Nanobody substitutions against a HicB-like antitoxin

The target is a bacterial protein containing a HicB-like antitoxin domain, and the chain used here may be only one domain of it. The binding site spans several strands and the loops around them, with a helix at one edge, and mixes nonpolar surface with acidic side chains.

Target sequence: MLYPVHIEPGDATHAHGITVPDFPGCFSAADDWSEIPGKVQEVAEAHFADGEPMPGPSDLQRWVESRQYEGGFWLLVDIDRSRGSID

Starting nanobody: EVQLLESGGGEVQPGGSLRLSCAASGSPVEEYWNSWYRQAPGKQREWVSTIFPRGNTYYAESVKGRFTISRDNAKNTLYLQMSSLRAEDTAVYYCARQPVRRRSERAGQLYWGQGTLVTVKP

Predicted starting complex, target first:
Amino acid sequence: MLYPVHIEPGDATHAHGITVPDFPGCFSAADDWSEIPGKVQEVAEAHFADGEPMPGPSDLQRWVESRQYEGGFWLLVDIDRSRGSID
Amino acid sequence: EVQLLESGGGEVQPGGSLRLSCAASGSPVEEYWNSWYRQAPGKQREWVSTIFPRGNTYYAESVKGRFTISRDNAKNTLYLQMSSLRAEDTAVYYCARQPVRRRSERAGQLYWGQGTLVTVKP
């Protein structure tokens, strides 16, 4: 399913910041732009490793007006929900 | 190795305020994503707030408007200003950090402090 993911672009001294707002406290980082989808999937799996149900995605409009996410930009990233729930 | 030491916990009445501190040794605070987590007795550890290296701040819905995360780069210290405290805020509070440029680190990996107890009396 496609989830809104907020990207805070990095620079020479900072990795790209990755936030998944539908998963409270779910933050990740990537050194290269191409790593972002893989890092998103990995952090989602780690975040729900205890068997908590992964919530469904919110509409991006919910987040774009929030002051917490001013700056950066948004991606829609596919997260495989069957991996984020372990028995 | 990064070492984190929380302080400022204690007992407080409902509606009261506390400021938690997290002193870091070695690496500068601005080189990490810095977070506060808490764990109430018998519950799982819960995310509270995060500050990014560039200063952006994020809060859990349960604490928005009551808690403020901040840092002092010169003192290499992370803070959590807590106000309007409630009984449900009773927990051991932990600071945690994630490196910004650690390609070998797994996503979601955090370095943890030892915790400081906050008790909000009924």

All structures and binding effects described here come from computation, not from measurement. Residues are numbered sequentially along each chain, not by an antibody scheme. Every substitution is in the nanobody, whose binding loops are CDR1, CDR2 and CDR3. Each mutant is compared with the template, meaning the best design so far.

Q: What does changing glycine 108 to tryptophan in CDR3 do?

A: Predicted binding stays about the same, so the template stands. Gly108 only grazes the target's Val43, whereas tryptophan lies against Glu42, Val43 and Ala46. There seems to be room for a large ring, but filling it brings no clear benefit.

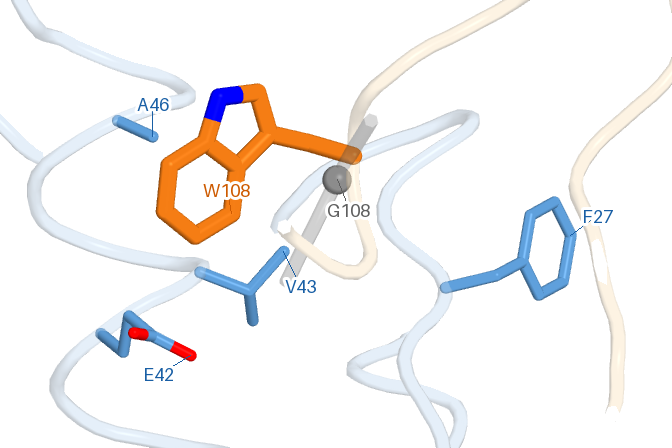
Glycine 108 to tryptophan, with the old residue gray, the new one orange, and target Phe27, Glu42, Val43 and Ala46 blue. Each close-up shows one of several predicted models, with close polar atoms joined by dashes; the text counts only contacts that most of the models share.

Q: How does tyrosine 58 to phenylalanine in CDR2 fare?

A: The mutant is about as likely to bind, by the model, and is set aside. Without its hydroxyl, the ring keeps the target's Gln68 and Tyr69 but loses Phe27. Elsewhere, nanobody Trp33 trades target Ala29 for Gly17 and Ile18, and nanobody Arg54 gains a salt bridge to target Glu8. These shifts may offset one another.

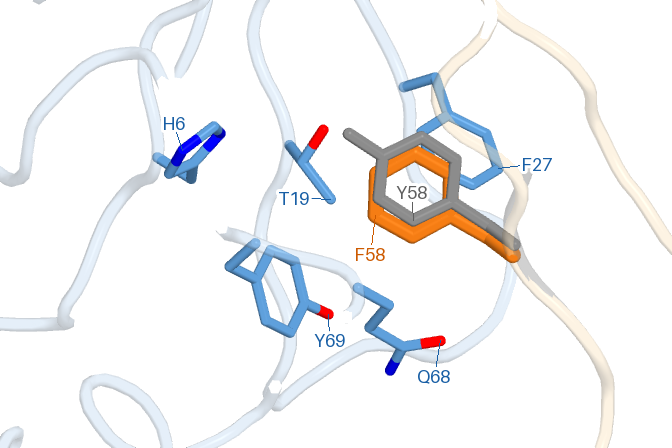
Tyrosine 58 to phenylalanine, with target Phe27, Gln68 and Tyr69.

Q: What follows from arginine 101 to tryptophan in CDR3?

A: Modelled affinity hardly moves, and arginine stays. Both side chains merely brush the target's Ala15 and Asp31, with tryptophan also skimming His14, so neither appears to contribute much.

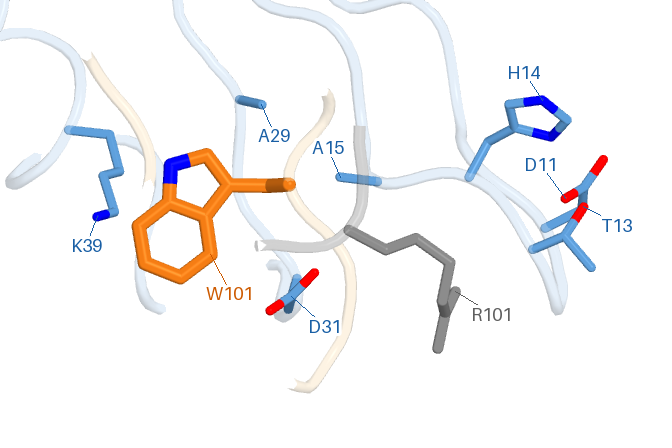
Arginine 101 to tryptophan, with target His14, Ala15 and Asp31.

Q: And glutamine 98 to tryptophan, in the same loop?

A: It is predicted to bind about as tightly as the template and is not kept. Light contact with the target's Phe27 and Ser28 gives way to packing against Phe27 and Val43. Those nonpolar partners suit tryptophan, and the contacts do not explain the lack of gain.

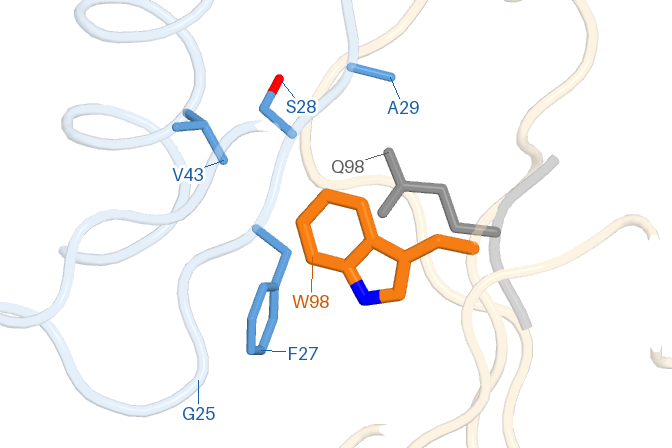
Glutamine 98 to tryptophan, with target Phe27, Ser28 and Val43.

Q: What is the effect of arginine 54 to methionine in CDR2?

A: Expected binding is much the same, leaving the template in place. Arginine forms a salt bridge with the target's Asp11 and a hydrogen bond to the backbone of Pro9, while uncharged methionine scarcely reaches either. Those polar bonds may be worth little, as is common where water competes for them.

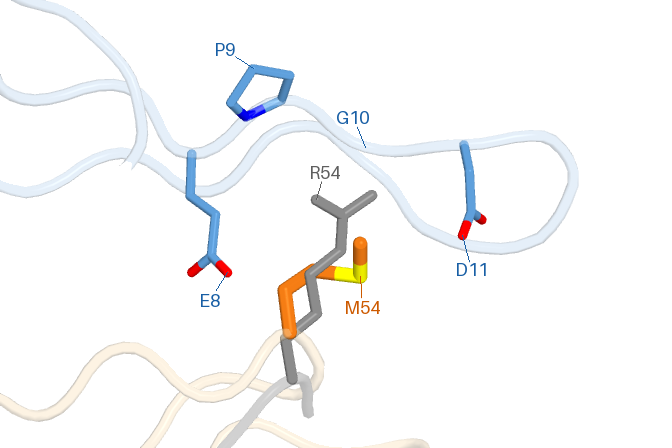
Arginine 54 to methionine, with target Pro9 and Asp11.

Q: What about glycine 108 to leucine in CDR3?

A: The model sees no real change in binding, so glycine remains. Leucine turns a glancing contact with target Val43 into nonpolar packing, and nanobody Arg102 settles against target Thr13. As with tryptophan, extra bulk here earns nothing evident.

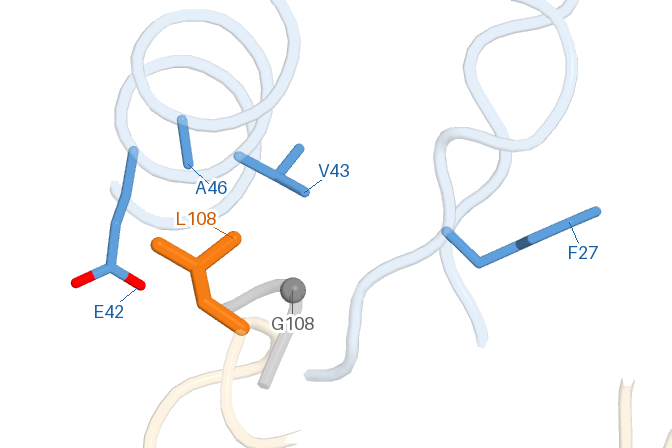
Glycine 108 to leucine, with target Glu42, Val43 and Ala46.

Q: How does arginine 54 to glycine turn out?

A: Predicted affinity is level with the template, which is retained. The bonds to target Pro9 and Asp11 disappear, while nanobody Tyr58 gains a hydrogen bond to target Glu8. The arginine again looks dispensable.

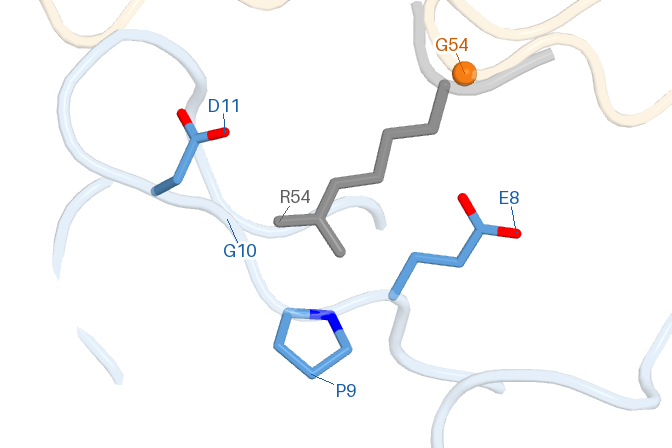
Arginine 54 to glycine, with target Glu8, Pro9 and Asp11.

Q: What if arginine 54 to lysine is paired with arginine 103 to lysine in CDR3?

A: Together they leave computed binding about where it was, and neither is adopted. Lys54 preserves the hydrogen bond to target Pro9 but not the salt bridge to Asp11. Lys103 rests against target Asp31, which arginine only grazed, and hydrogen-bonds to it through its own backbone. Both positions keep their positive charge.

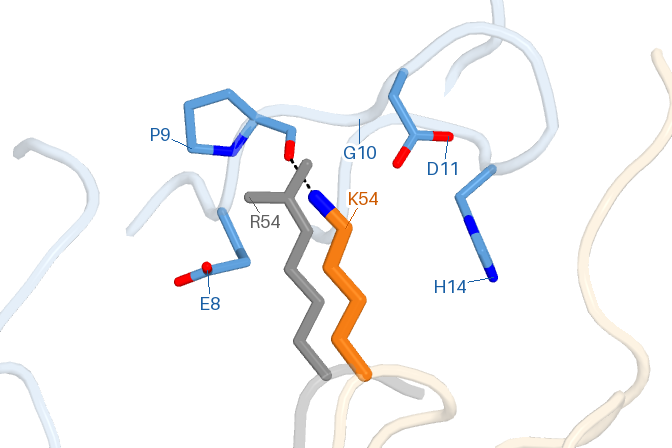
Arginine 54 to lysine, with target Pro9, Asp11 and His14.

Q: What does asparagine 56 to arginine in CDR2 do?

A: This mutant is predicted to bind more tightly and becomes the template. Asparagine hydrogen-bonds to the target's Glu8. The longer, positively charged arginine forms a salt bridge with that acid and also hydrogen-bonds to the backbone of target Glu70. Charge and reach plausibly help in this setting.

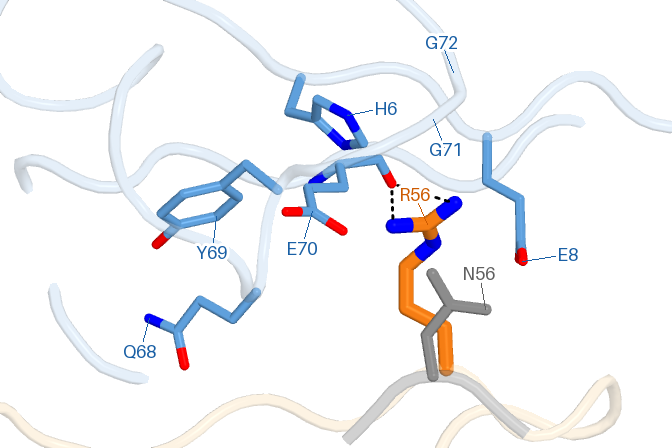
Asparagine 56 to arginine, with target Glu8, Gln68 and Glu70.

Q: How does glutamate 105 to serine in CDR3 fare?

A: Binding is no more or less likely, by the model, and glutamate stays. Removing a negative charge might seem useful against an acidic site, but neither residue makes lasting contact with the target.

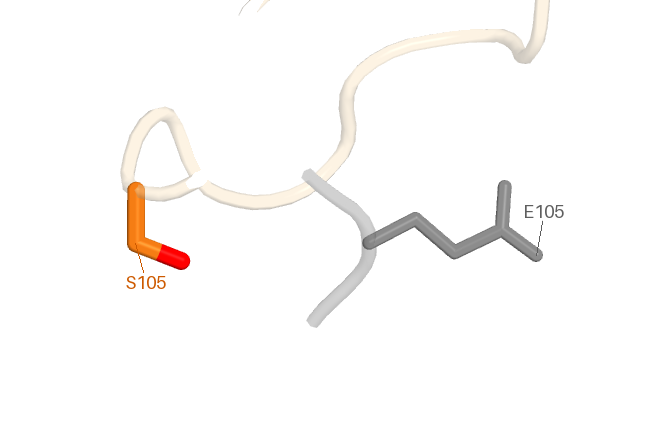
Glutamate 105 to serine, with the old nanobody laid onto the new pose and no target residue near enough to draw.

Q: What comes of arginine 56 to serine together with tyrosine 58 to valine?

A: Predicted binding is roughly unchanged, and the template holds. Ser56 gives up the bonds to target Glu8 and Glu70, while Val58 keeps target Gln68 and Tyr69 but loses Phe27. The nanobody shifts, bringing its Trp33 against target Gly17 and its Lys64 against target Gln68, and its Tyr37 hydrogen-bonds to the backbone of target Gly25. The new contacts may compensate for the smaller side chains.

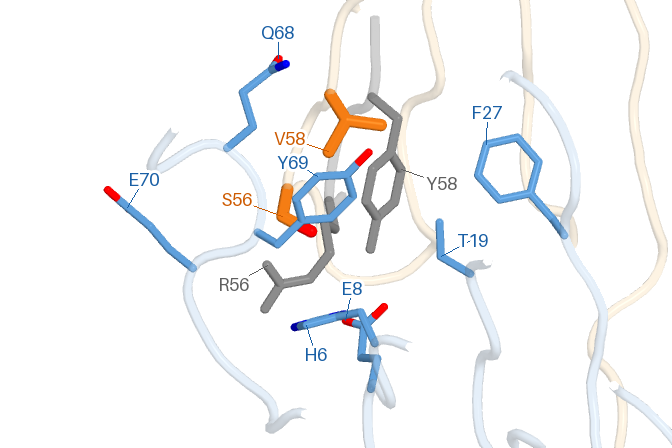
Tyrosine 58 to valine and arginine 56 to serine, with target Glu8, Phe27, Gln68 and Tyr69.

Q: And threonine 57 to serine with tyrosine 59 to serine, both in CDR2?

A: The pair makes little difference to modelled affinity and is dropped. Position 57 only skims the target's Gln68 either way. Position 59 hydrogen-bonds to Gln68 through its own backbone, which probably explains why the ring can go.

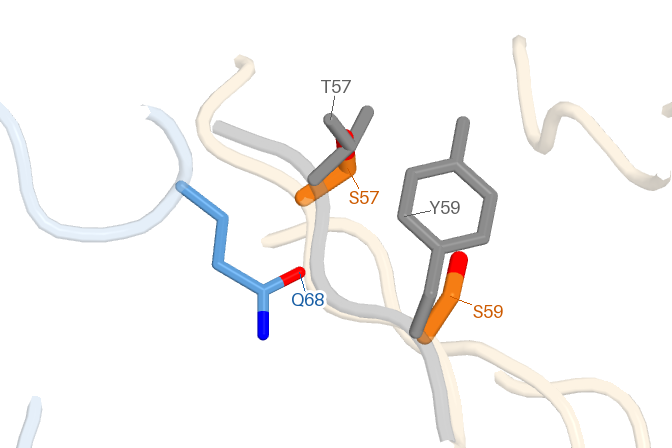
Tyrosine 59 to serine and threonine 57 to serine, with target Gln68.

Q: What happens with tryptophan 33 to tyrosine in CDR1 plus alanine 107 to leucine in CDR3?

A: The mutant is predicted to bind far more tightly, and both substitutions enter the template. Tyr33 loses tryptophan's contact with target Ala29, but still lies against Phe27 and Ser28 and adds a hydrogen bond to the Ser28 backbone.

Ala107, which touched the target's Glu42 and Val43 in the starting design, has no stable contact by this stage, and the longer leucine reaches both. Nanobody Arg54 also comes to rest against target Glu8. The new hydrogen bond and the added nonpolar packing could each help, but neither substitution is tested alone.

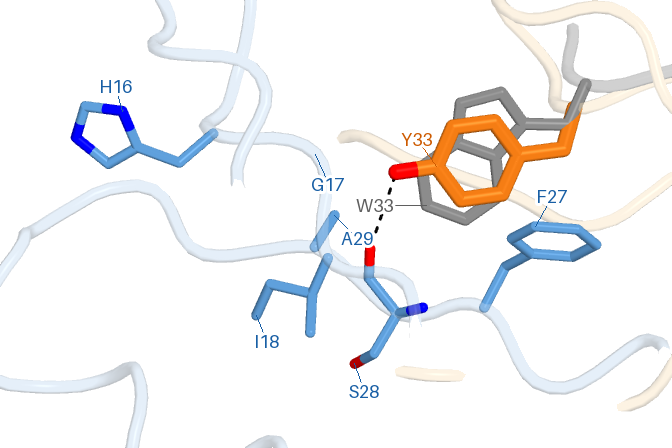
Tryptophan 33 to tyrosine, with target Phe27, Ser28 and Ala29.

Q: What happens with tyrosine 33 to arginine plus arginine 56 to histidine?

A: Weaker binding is predicted, so the template stays. Arg33 retains target Phe27 and the bond to the Ser28 backbone but no longer packs against Ser28. His56 makes a hydrogen bond to target Glu8 in place of the salt bridge, and loses the bonds to the Gln68 and Glu70 backbones. Other contacts rearrange as well. The cost could come from losing the tyrosine ring, the reach of Arg56, or both.

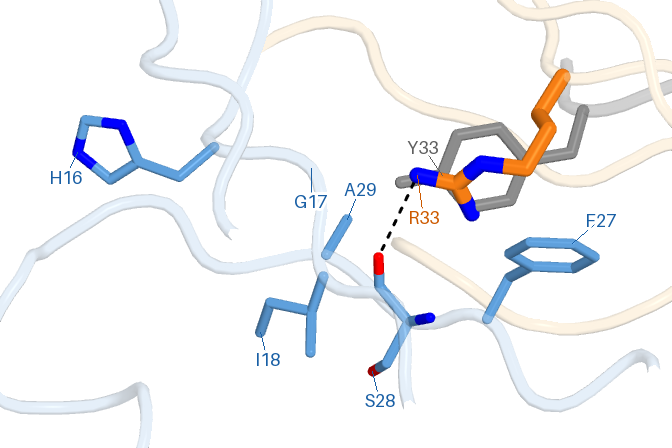
Tyrosine 33 to arginine, with target Phe27, Ser28 and Ala29.

Q: How does arginine 54 to glycine fare on the present template?

A: It is more likely to bind, by the model, and is carried forward. Glycine gives up salt bridges to the target's Glu8 and Asp11, a hydrogen bond to Pro9, and packing against Glu8 and His14. Nanobody Phe52 also loses target Gly17.

In return, the backbone of nanobody Glu30 hydrogen-bonds to target His14, nanobody Pro53 leans on that histidine, and nanobody Val100 bonds backbone to backbone with target Ala15. Removing the long side chain may let the loops settle better. The same substitution was neutral earlier, so its value appears to depend on the rest of the sequence.

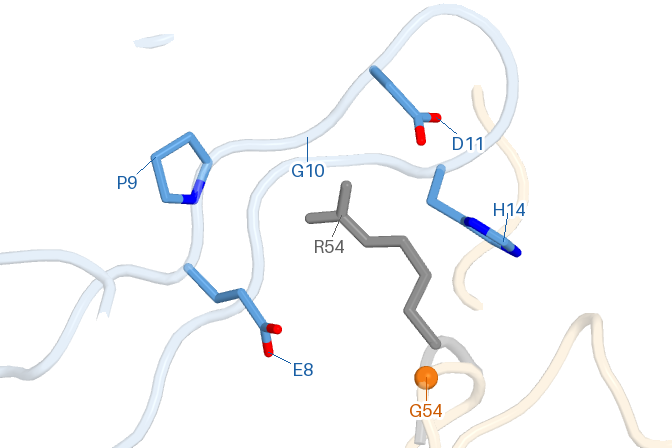
Arginine 54 to glycine, with target Glu8, Asp11 and His14.

Q: What does changing arginine 56 back to asparagine do?

A: Computed affinity is about the same, and arginine is retained. In this template Arg56 hydrogen-bonds to the backbones of target Gln68 and Glu70, while asparagine makes no persistent contact. Arginine's salt bridge to Glu8 is already gone, which may be why its earlier advantage fades.

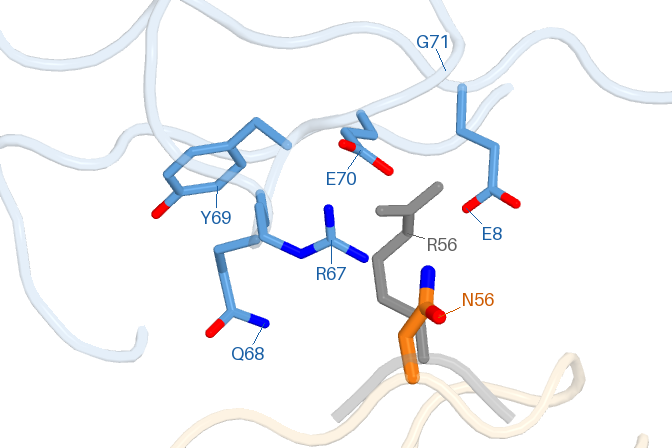
Arginine 56 to asparagine, with target Glu8, Gln68 and Glu70.

Q: Which design is best overall?

A: It combines tryptophan 33 to tyrosine, arginine 54 to glycine, asparagine 56 to arginine and alanine 107 to leucine. It is predicted to bind far more tightly than the starting nanobody, with moderate confidence in the modelled interface.

Final nanobody: EVQLLESGGGEVQPGGSLRLSCAASGSPVEEYYNSWYRQAPGKQREWVSTIFPGGRTYYAESVKGRFTISRDNAKNTLYLQMSSLRAEDTAVYYCARQPVRRRSERLGQLYWGQGTLVTVKP

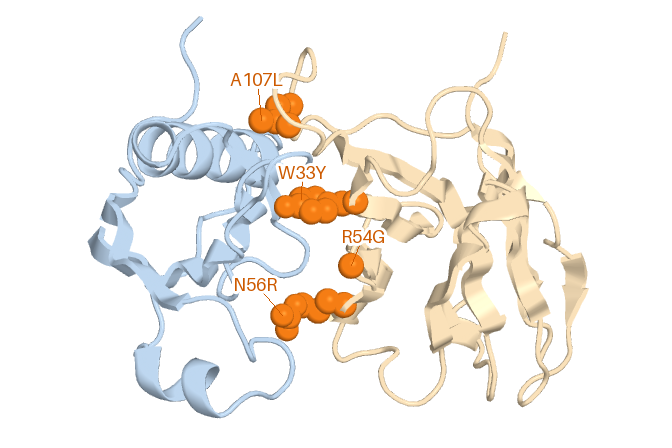
The whole final complex, with the target pale blue, the nanobody pale orange, and side chains that differ from the start as orange spheres.

Q: What does this target want from a binder?

A: The predictions favor a largely aromatic surface around the target's Phe27, supplied by nanobody Tyr33, Trp47, Thr50, Phe52 and Tyr58. CDR3 adds polar contacts: its Arg102 hydrogen-bonds to the backbone of target Asp11, Thr13 and His14 and forms a salt bridge with Asp31, while its Gln98, Val100 and Gln109 bond to target Phe27, Ala15 and Glu42, respectively. Many of these positions are never varied, so their importance is inferred from contacts.

Among the substitutions, the model favors tyrosine at 33, which both packs and hydrogen-bonds, together with nonpolar leucine at 107. In the final complex that leucine lies against target Ala15, Ala29, Ala30 and Asp31, so its exact seat is uncertain. With that pair and Arg56 present, glycine is preferred to arginine at 54. Arginine at 56 helps in one setting but is replaceable in others.

The predictions argue against combining arginine at 33 with histidine at 56, and show no reward for extra bulk at 98, 101 or 108. More contacts at one position need not mean tighter predicted binding, and a neutral substitution can be worth retesting once other residues have changed.